Q: The target is the CheY chemotaxis protein, or a CheY-like receiver domain, from Paracoccaceae: MSTLNLAGRRIFVVEDEALLAWDICAQIEACGGVVIGPAMSLAAAHDALQENSDLDGSVLDIRLGKEMAYPLIEPLEHAGVPVVFASSESREGIPSRYAHIPLFRKPIDFRQVAKQLFTGR

The starting nanobody, numbered sequentially rather than by an antibody scheme, is: QVQLVESGGGLAQAGGSLRLSCAASGRTDSIGSMAWFRQPPGKEREFVAAGLWIGDLTYYADSVKGRFTISRDNAKNTVYLQMNSLKPEDTAVYYCAASRRLFAKPESGFDYWGQGTQVTVSS

Predicted complex (target, then binder):
């Protein structure tokens, strides 16, 4: 993997920790992607989904403060938007209905995430 | 081109407050993000805080988190650094910086720099 060019792909980012959100978004932008968000709460993420179409991929933190990101998964998958998790948590706590969603441990290398989001589609 | 001019530096006592301003002029419609850096005496320049020019995301160096706040006034093309609970180790020349990118990396992503303003914090 020598280079990554997202070619303007629109990547939805949900992350409640500002430093991590900025880092993920900077990686996306450096690779030629367009960041949708970052949404730093479940409510902001729902608003962003209602206001934005044509998402090409999504990166979700599992825990958003006291809330979980799981309610975002079904709308995203219904829209055909690939989903990955970015979390410090282990897979053991993830409900089995979401076991098909790839999990990346923080800190994130978006080049590896992009391979998962766009490979096998 | 974008020109950046800092002001508001000076002498403060430990525990005190200062507010720095950075006025942007020129092609300000090309700015994606703004940041503050500082250079302590005898040390390399270090990141302090960054924020979007349009939008609400900000982030801070650990050493200033909870004490410093970056903000902006779009009508005046000005970004601010509110510095509370000042410590002697905050003594430095403070620089305003701007990037055309929305999410510039602190170490290499900033295209435009001000001349700096001195902040000195006495015990």
């Amino acid at each position: 993997m020598s280079t990554l060019n997202l070619a303007g792909r629109r990547i939805f980012v949900v992350e409640d920790e500002a430093l991590l959100a900025w880092d993920i978004c900077a990686q996306i932008e450096a690779c030629g992607g367009v960041v949708i968000g970052p949404a730093m709460s479940l409510a902001a993420a729902h608003d962003a989904l209602q206001e934005n179409s044509d998402l090409d991929g999504s990166v979700l933190d599992i825990r958003l403060g006291k809330e979980m990101a799981y309610p975002l998964i079904e709308p995203l998958e219904h829209a055909g938007v690939p989903v990955v998790f970015a979390s410090s948590e282990s897979r053991e706590g993830i409900p089995s209905r979401y076991a098909h969603i790839p999990l990346f441990r923080k800190p994130i290398d978006f080049r590896q995430v992009a391979k998962q989001l766009f490979t096998g589609r | 081109q974008v020109q950046l001019v800092e002001s508001g530096g000076g002498l403060a006592q430990a525990g005190g407050s200062l507010r720095l301003s950075c006025a942007a002029s020129g092609r300000t419609d090309s700015i994606g993000s703004m940041a503050w850096f500082r250079q302590p005496p005898g040390k390399e320049r270090e990141f302090v805080a960054a924020g979007l020019w349009i939008g609400d995301l900000t982030y801070y160096a650990d050493s200033v988190k909870g004490r410093f706040t970056i903000s902006r006034d779009n009508a005046k093309n000005t970004v601010y650094l509110q510095m509370n609970s000042l410590k002697p180790e905050d003594t430095a020349v403070y620089y305003c910086a701007a990037s055309r990118r929305l999410f510039a990396k602190p170490e290499s992503g900033f295209d435009y720099w001000g001349q700096g303003t001195q902040v000195t914090v006495s015990s």

A: The structures and binding effects here are computed, not measured, and may be mistaken.

Q: Is L57V, in the binder's CDR2, likely to make it stickier toward the target?

A: No, likely less sticky. Leu57 rests against the target's Ala18, Trp22, Pro38 and Met40, whereas the valine variant has no reliable modelled pose. Valine is shorter and may not span that hydrophobic patch. The starting design remains the running best.

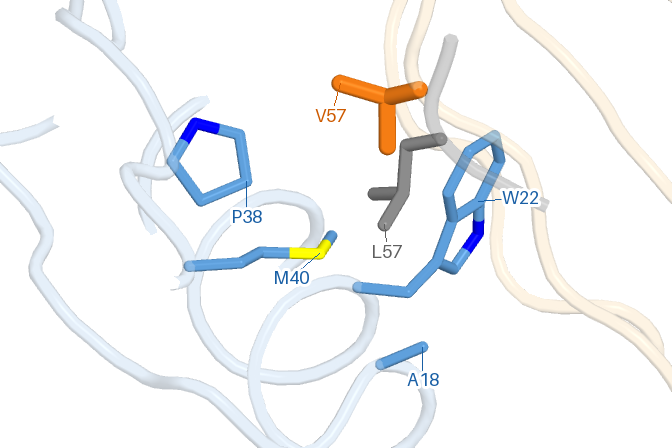
L57V beside the target's Ala18, Trp22, Pro38 and Met40, with the old side chain gray, the new one orange and target residues blue. Only one of the repeated predictions is pictured each time, with dashes for its possible hydrogen bonds; the text goes by what most predictions agree on, which may be fewer bonds.

Q: Estimate whether F103R, in CDR3, improves, impairs or maintains binding.

A: It likely impairs it. Phe103 lies against the target's Trp22, Cys25, Ala26, Val35 and Pro38, and its backbone hydrogen-bonds to Glu29. Arginine gives no trustworthy pose, plausibly because a charged group suits this nonpolar surface poorly. Phe103 stays.

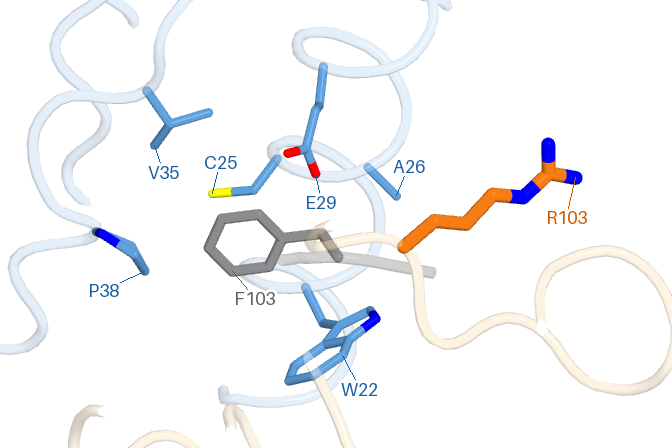
F103R overlaid on the earlier pose, with the target's Trp22, Cys25, Ala26, Glu29, Val35 and Pro38.

Q: Can you tell me whether A50I, in CDR2, damages the interface?

A: No, it likely benefits binding greatly. Both alanine and isoleucine touch the target's Trp22, but the larger side chain probably fills the space beside the ring better. The binder's Phe103 gains a backbone hydrogen bond to Trp22, while its Leu57 leaves Pro38. This becomes the running best.

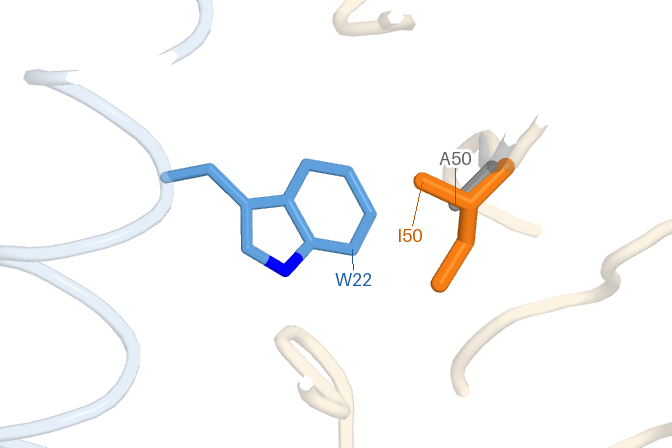
A50I next to the target's Trp22.

Q: Does A104L, in CDR3, help or hurt?

A: It is predicted to hurt badly. Ala104 hydrogen-bonds to the target's Trp22 through its backbone, and with leucine the complex cannot be placed with confidence. That close approach may leave no room for a bulky side chain. Ala104 is kept.

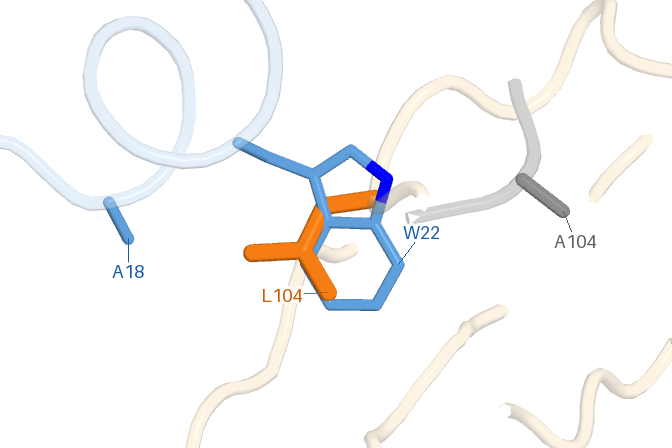
A104L superimposed on the earlier pose, near the target's Ala18 and Trp22.

Q: If the running best acquires S33N, in CDR1, which way does binding move?

A: Downward, most likely. Asparagine touches the target's Trp22 just as serine does, but the binder's Arg101 loses contact with Glu29. The larger polar group might nudge CDR3, though the contacts give no clear cause. Ser33 stays.

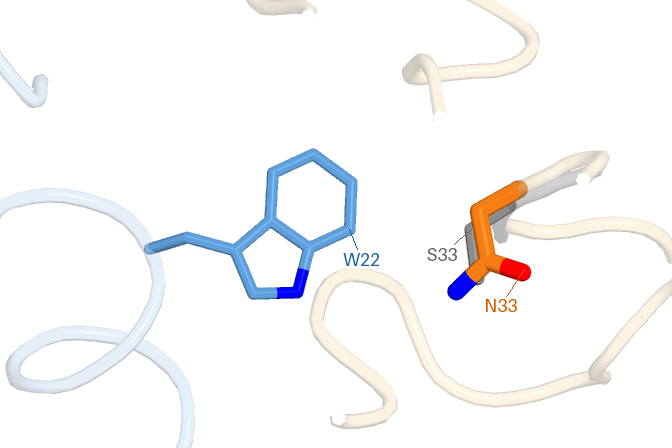
S33N alongside the target's Trp22.

Q: Is binding preserved, improved or reduced following I50M?

A: Sharply reduced, by prediction. Ile50 sits against the target's Trp22, while methionine yields no dependable pose. Since both are hydrophobic, shape seems to matter: a compact, branched side chain may fit where a long, flexible one does not. Ile50 remains.

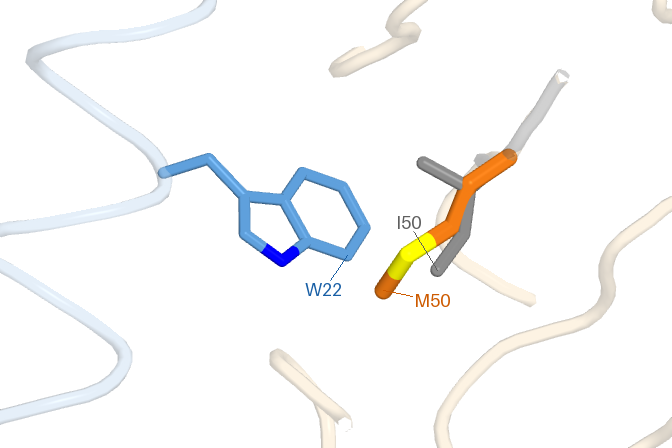
I50M laid over the earlier pose, with the target's Trp22.

Q: Is G51W, in CDR2, likely to make the binder stickier?

A: No, likely far less sticky. Gly51 only grazes the target's Trp22, and the tryptophan variant has no convincing pose. So large a ring could distort the stretch that presents the binder's Ile50 and Leu52. The glycine is retained.

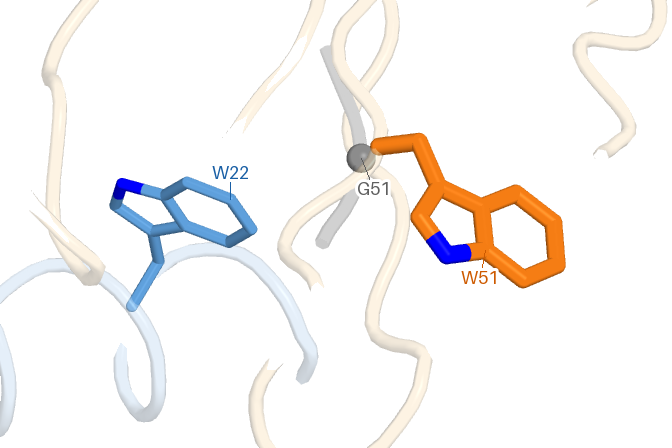
G51W overlaid on the earlier pose, beside the target's Trp22.

Q: How would you estimate the effect of L57W on binding?

A: It likely impairs it. Leu57 contacts the target's Ala18, Trp22 and Met40. Tryptophan hydrogen-bonds to the backbone of Ala18 and leans on Trp22 and Pro38. The binder's Phe47 and Pro106 also reach Trp22, and its Tyr59 reaches Ala18, but its Ser33 and Leu52 come off Trp22. The new contacts apparently do not repay the disturbed fit, so Leu57 stays.

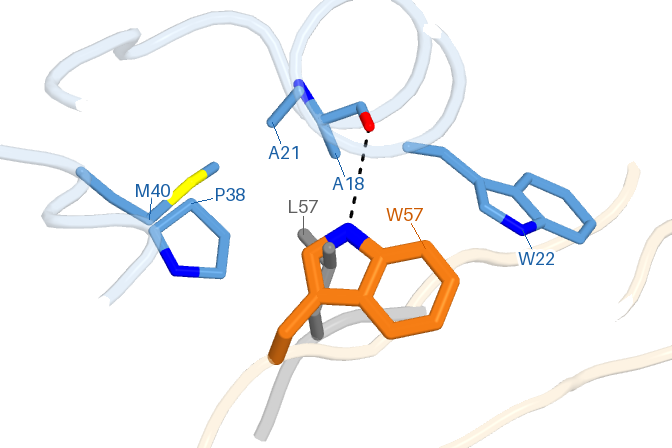
L57W among the target's Ala18, Ala21, Trp22, Pro38 and Met40.

Q: Does T58A, in CDR2, damage the interface?

A: No, it likely benefits binding by a wide margin. Threonine and alanine alike merely brush the target's Ala18, so the effect looks indirect. The neighbours may settle better: the binder's Leu57 regains Pro38, and its Tyr59 meets Ala18. The running best now carries A50I and T58A.

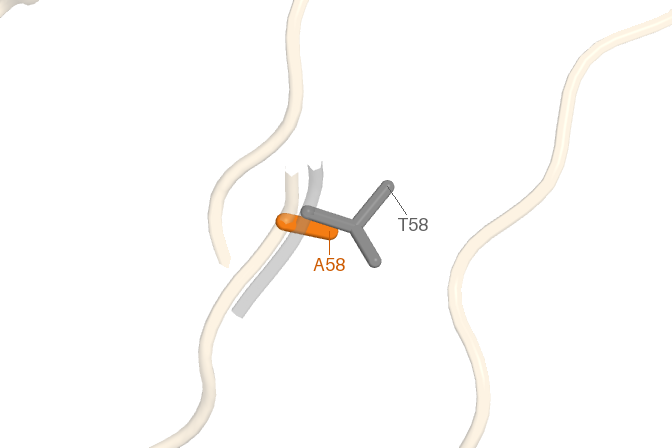
T58A, with no target residue close enough to be drawn.

Q: Does L102R, in CDR3, help or hurt?

A: It is expected to help. Leu102 hydrogen-bonds through its backbone to the target's Glu29. Arginine keeps that bond and adds others to the backbone of Val35 and Gly37, presumably because its long side chain can reach exposed carbonyls. The pose shifts: the binder's Trp53 lands on Ala18, Ala21 and Trp22, while its Ser33 leaves Trp22 and its Leu57 leaves Ala18 and Trp22. L102R joins the running best.

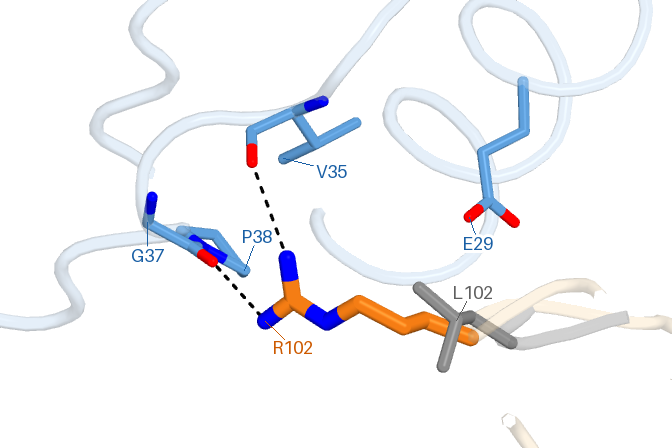
L102R with the target's Glu29, Val35, Gly37 and Pro38.

Q: Supposing the running best acquires L52P, in CDR2, where does binding go?

A: Down, most likely. Proline touches the target's Trp22 as leucine does, but the binder's Leu57 replaces its Trp53 against Ala18, Ala21 and Trp22. Proline's constrained backbone may reshape the loop and pull the aromatic ring away. Leu52 is kept.

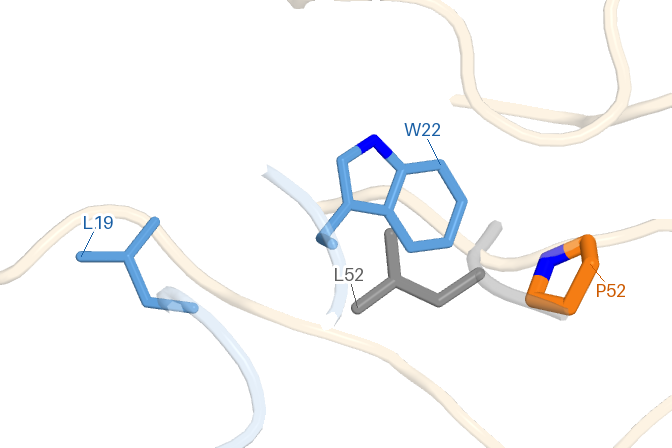
L52P near the target's Leu19 and Trp22.

Q: Is binding preserved, improved or reduced after R101I, in CDR3?

A: Reduced, in the prediction. Arg101 lies along the target's Glu29 and Ala30, whereas isoleucine reaches only Glu29. Arginine's length probably helps, and its charge may suit the acidic neighbour, although no salt bridge is modelled. Arg101 stays.

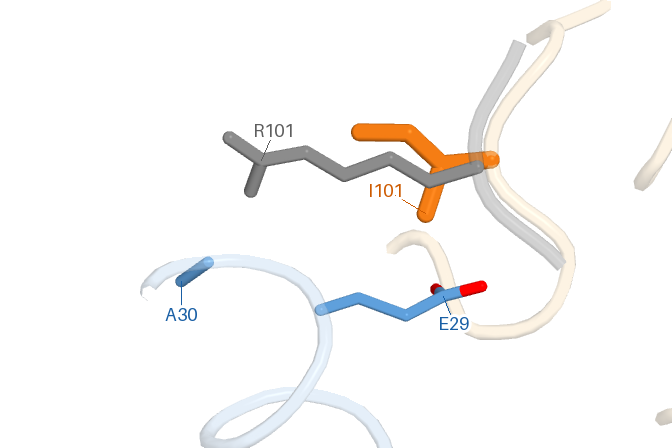
R101I against the target's Glu29 and Ala30.

Q: Is R102A likely to make the binder stickier?

A: No, likely less sticky. The backbone bond to the target's Glu29 survives, but those to Val35 and Gly37 vanish. The pose shifts, the binder's Trp53 leaves Ala18, Ala21 and Trp22, and its Ser33 and Leu57 pick up contacts there. Neither leucine nor alanine offers side-chain hydrogen bonds, which suggests that these anchor the favored pose. Arg102 remains.

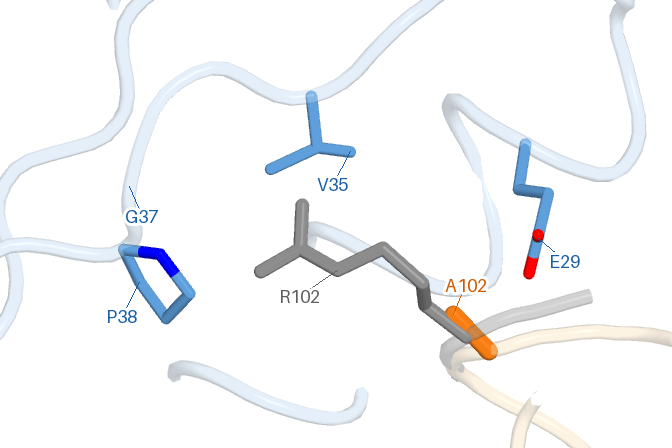
R102A facing the target's Glu29, Val35, Gly37 and Pro38.

Q: Estimate what F103L does to binding.

A: It likely impairs it severely. Leucine still touches the target's Trp22, Cys25, Ala26 and Glu29, but loses phenylalanine's reach to Val35 and Pro38 and the backbone bonds to Trp22 and Glu29. In the shifted pose, the binder's Trp53 lets go of Ala18, Ala21 and Trp22. Its Arg102 gains a salt bridge with Glu29 and its Leu57 meets Pro38 and Met40, without making up the loss. Hydrophobicity alone seems insufficient, and Phe103 stays.

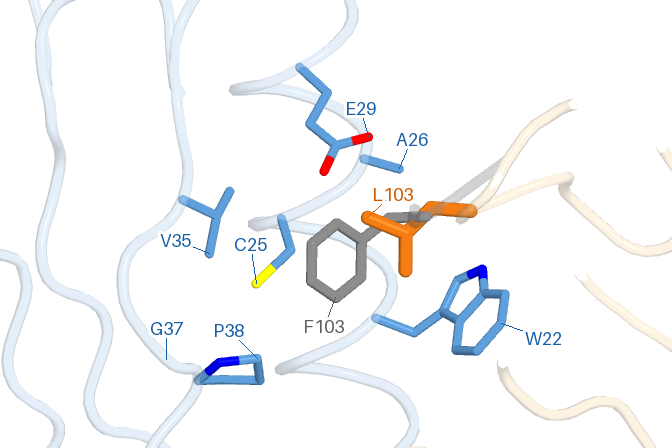
F103L amid the target's Trp22, Cys25, Ala26, Glu29, Val35, Gly37 and Pro38.

Q: Would L57R damage the interface?

A: Yes, binding likely suffers. Leu57 now only skims the target's Ala18, and arginine makes fuller contact with it, so the contacts do not explain the drop. Smaller, larger and charged replacements have each fared worse here, and leucine is retained.

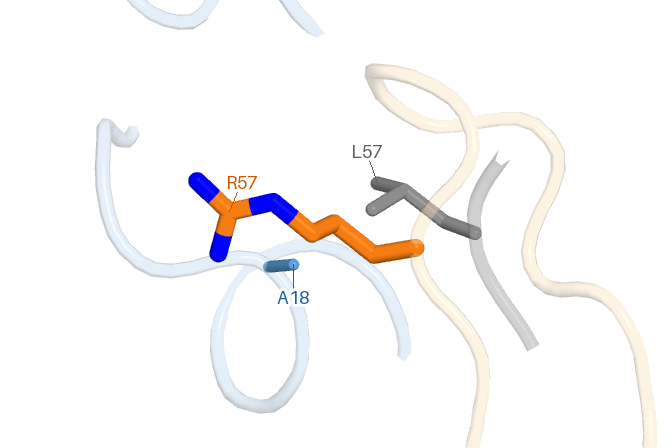
L57R next to the target's Ala18.

Q: Does F103A help or hurt?

A: It is predicted to hurt a great deal. Alanine keeps the backbone bonds to the target's Trp22 and Glu29 and still touches Trp22, Cys25 and Ala26, but no longer packs against Glu29, Val35 or Pro38. The binder's Trp53 again loses Ala18, Ala21 and Trp22, while its Leu57 moves onto Ala18. Backbone bonds apparently cannot substitute for the ring's broad coverage, so Phe103 is kept.

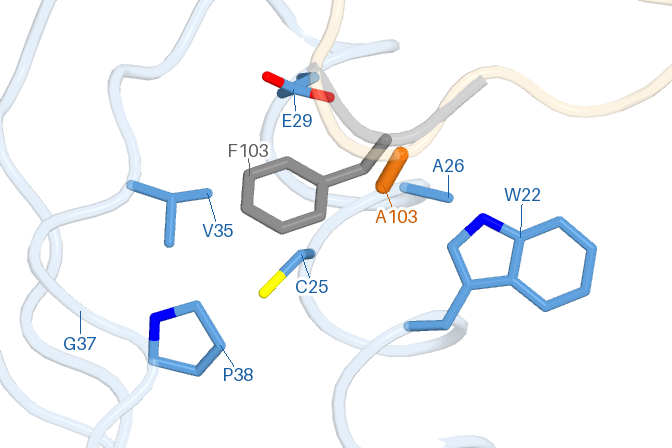
F103A with the target's Trp22, Cys25, Ala26, Glu29, Val35, Gly37 and Pro38.

Q: Which design comes out best overall?

A: The one carrying A50I, T58A and L102R, which has a confidently modelled interface and is predicted to bind far better than the start: QVQLVESGGGLAQAGGSLRLSCAASGRTDSIGSMAWFRQPPGKEREFVAIGLWIGDLAYYADSVKGRFTISRDNAKNTVYLQMNSLKPEDTAVYYCAASRRRFAKPESGFDYWGQGTQVTVSS

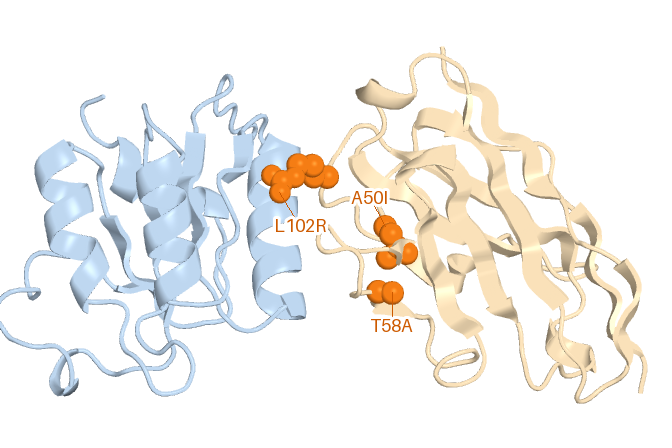
The whole final complex, with the target pale blue, the binder pale orange and the side chains that differ from the start as orange spheres.

Q: What does this target want from a binder?

A: The predictions favor close hydrophobic packing around the target's helical Trp22, supplied by the binder's Ile50, Leu52, Trp53, Tyr59, Phe103, Lys105 and Pro106. Position 50 does best with a compact, branched side chain, and position 103 with an aromatic ring that stretches to the target's Val35 and Pro38. The binder's Trp53 also covers Ala18, Ala21 and Pro38, and its Ile54 meets Met40.

Around that core, the models favor long, basic side chains on the binder: Arg102 bonding to the target's backbone at Val35 and Gly37, and Arg101 lying along Glu29 and Ala30. Lys105, never varied, forms a salt bridge with the target's Asp23. The backbone of binder residues 102 to 104 adds hydrogen bonds to Glu29 and Trp22.

The predictions also prefer small residues at binder positions 33, 51, 58 and 104, and leucine at 57. They argue against methionine at 50, proline at 52, and a smaller or charged side chain at 103. An added contact is no guarantee of better predicted binding, particularly when the change dislodges Trp53 or the other residues around the target's Trp22.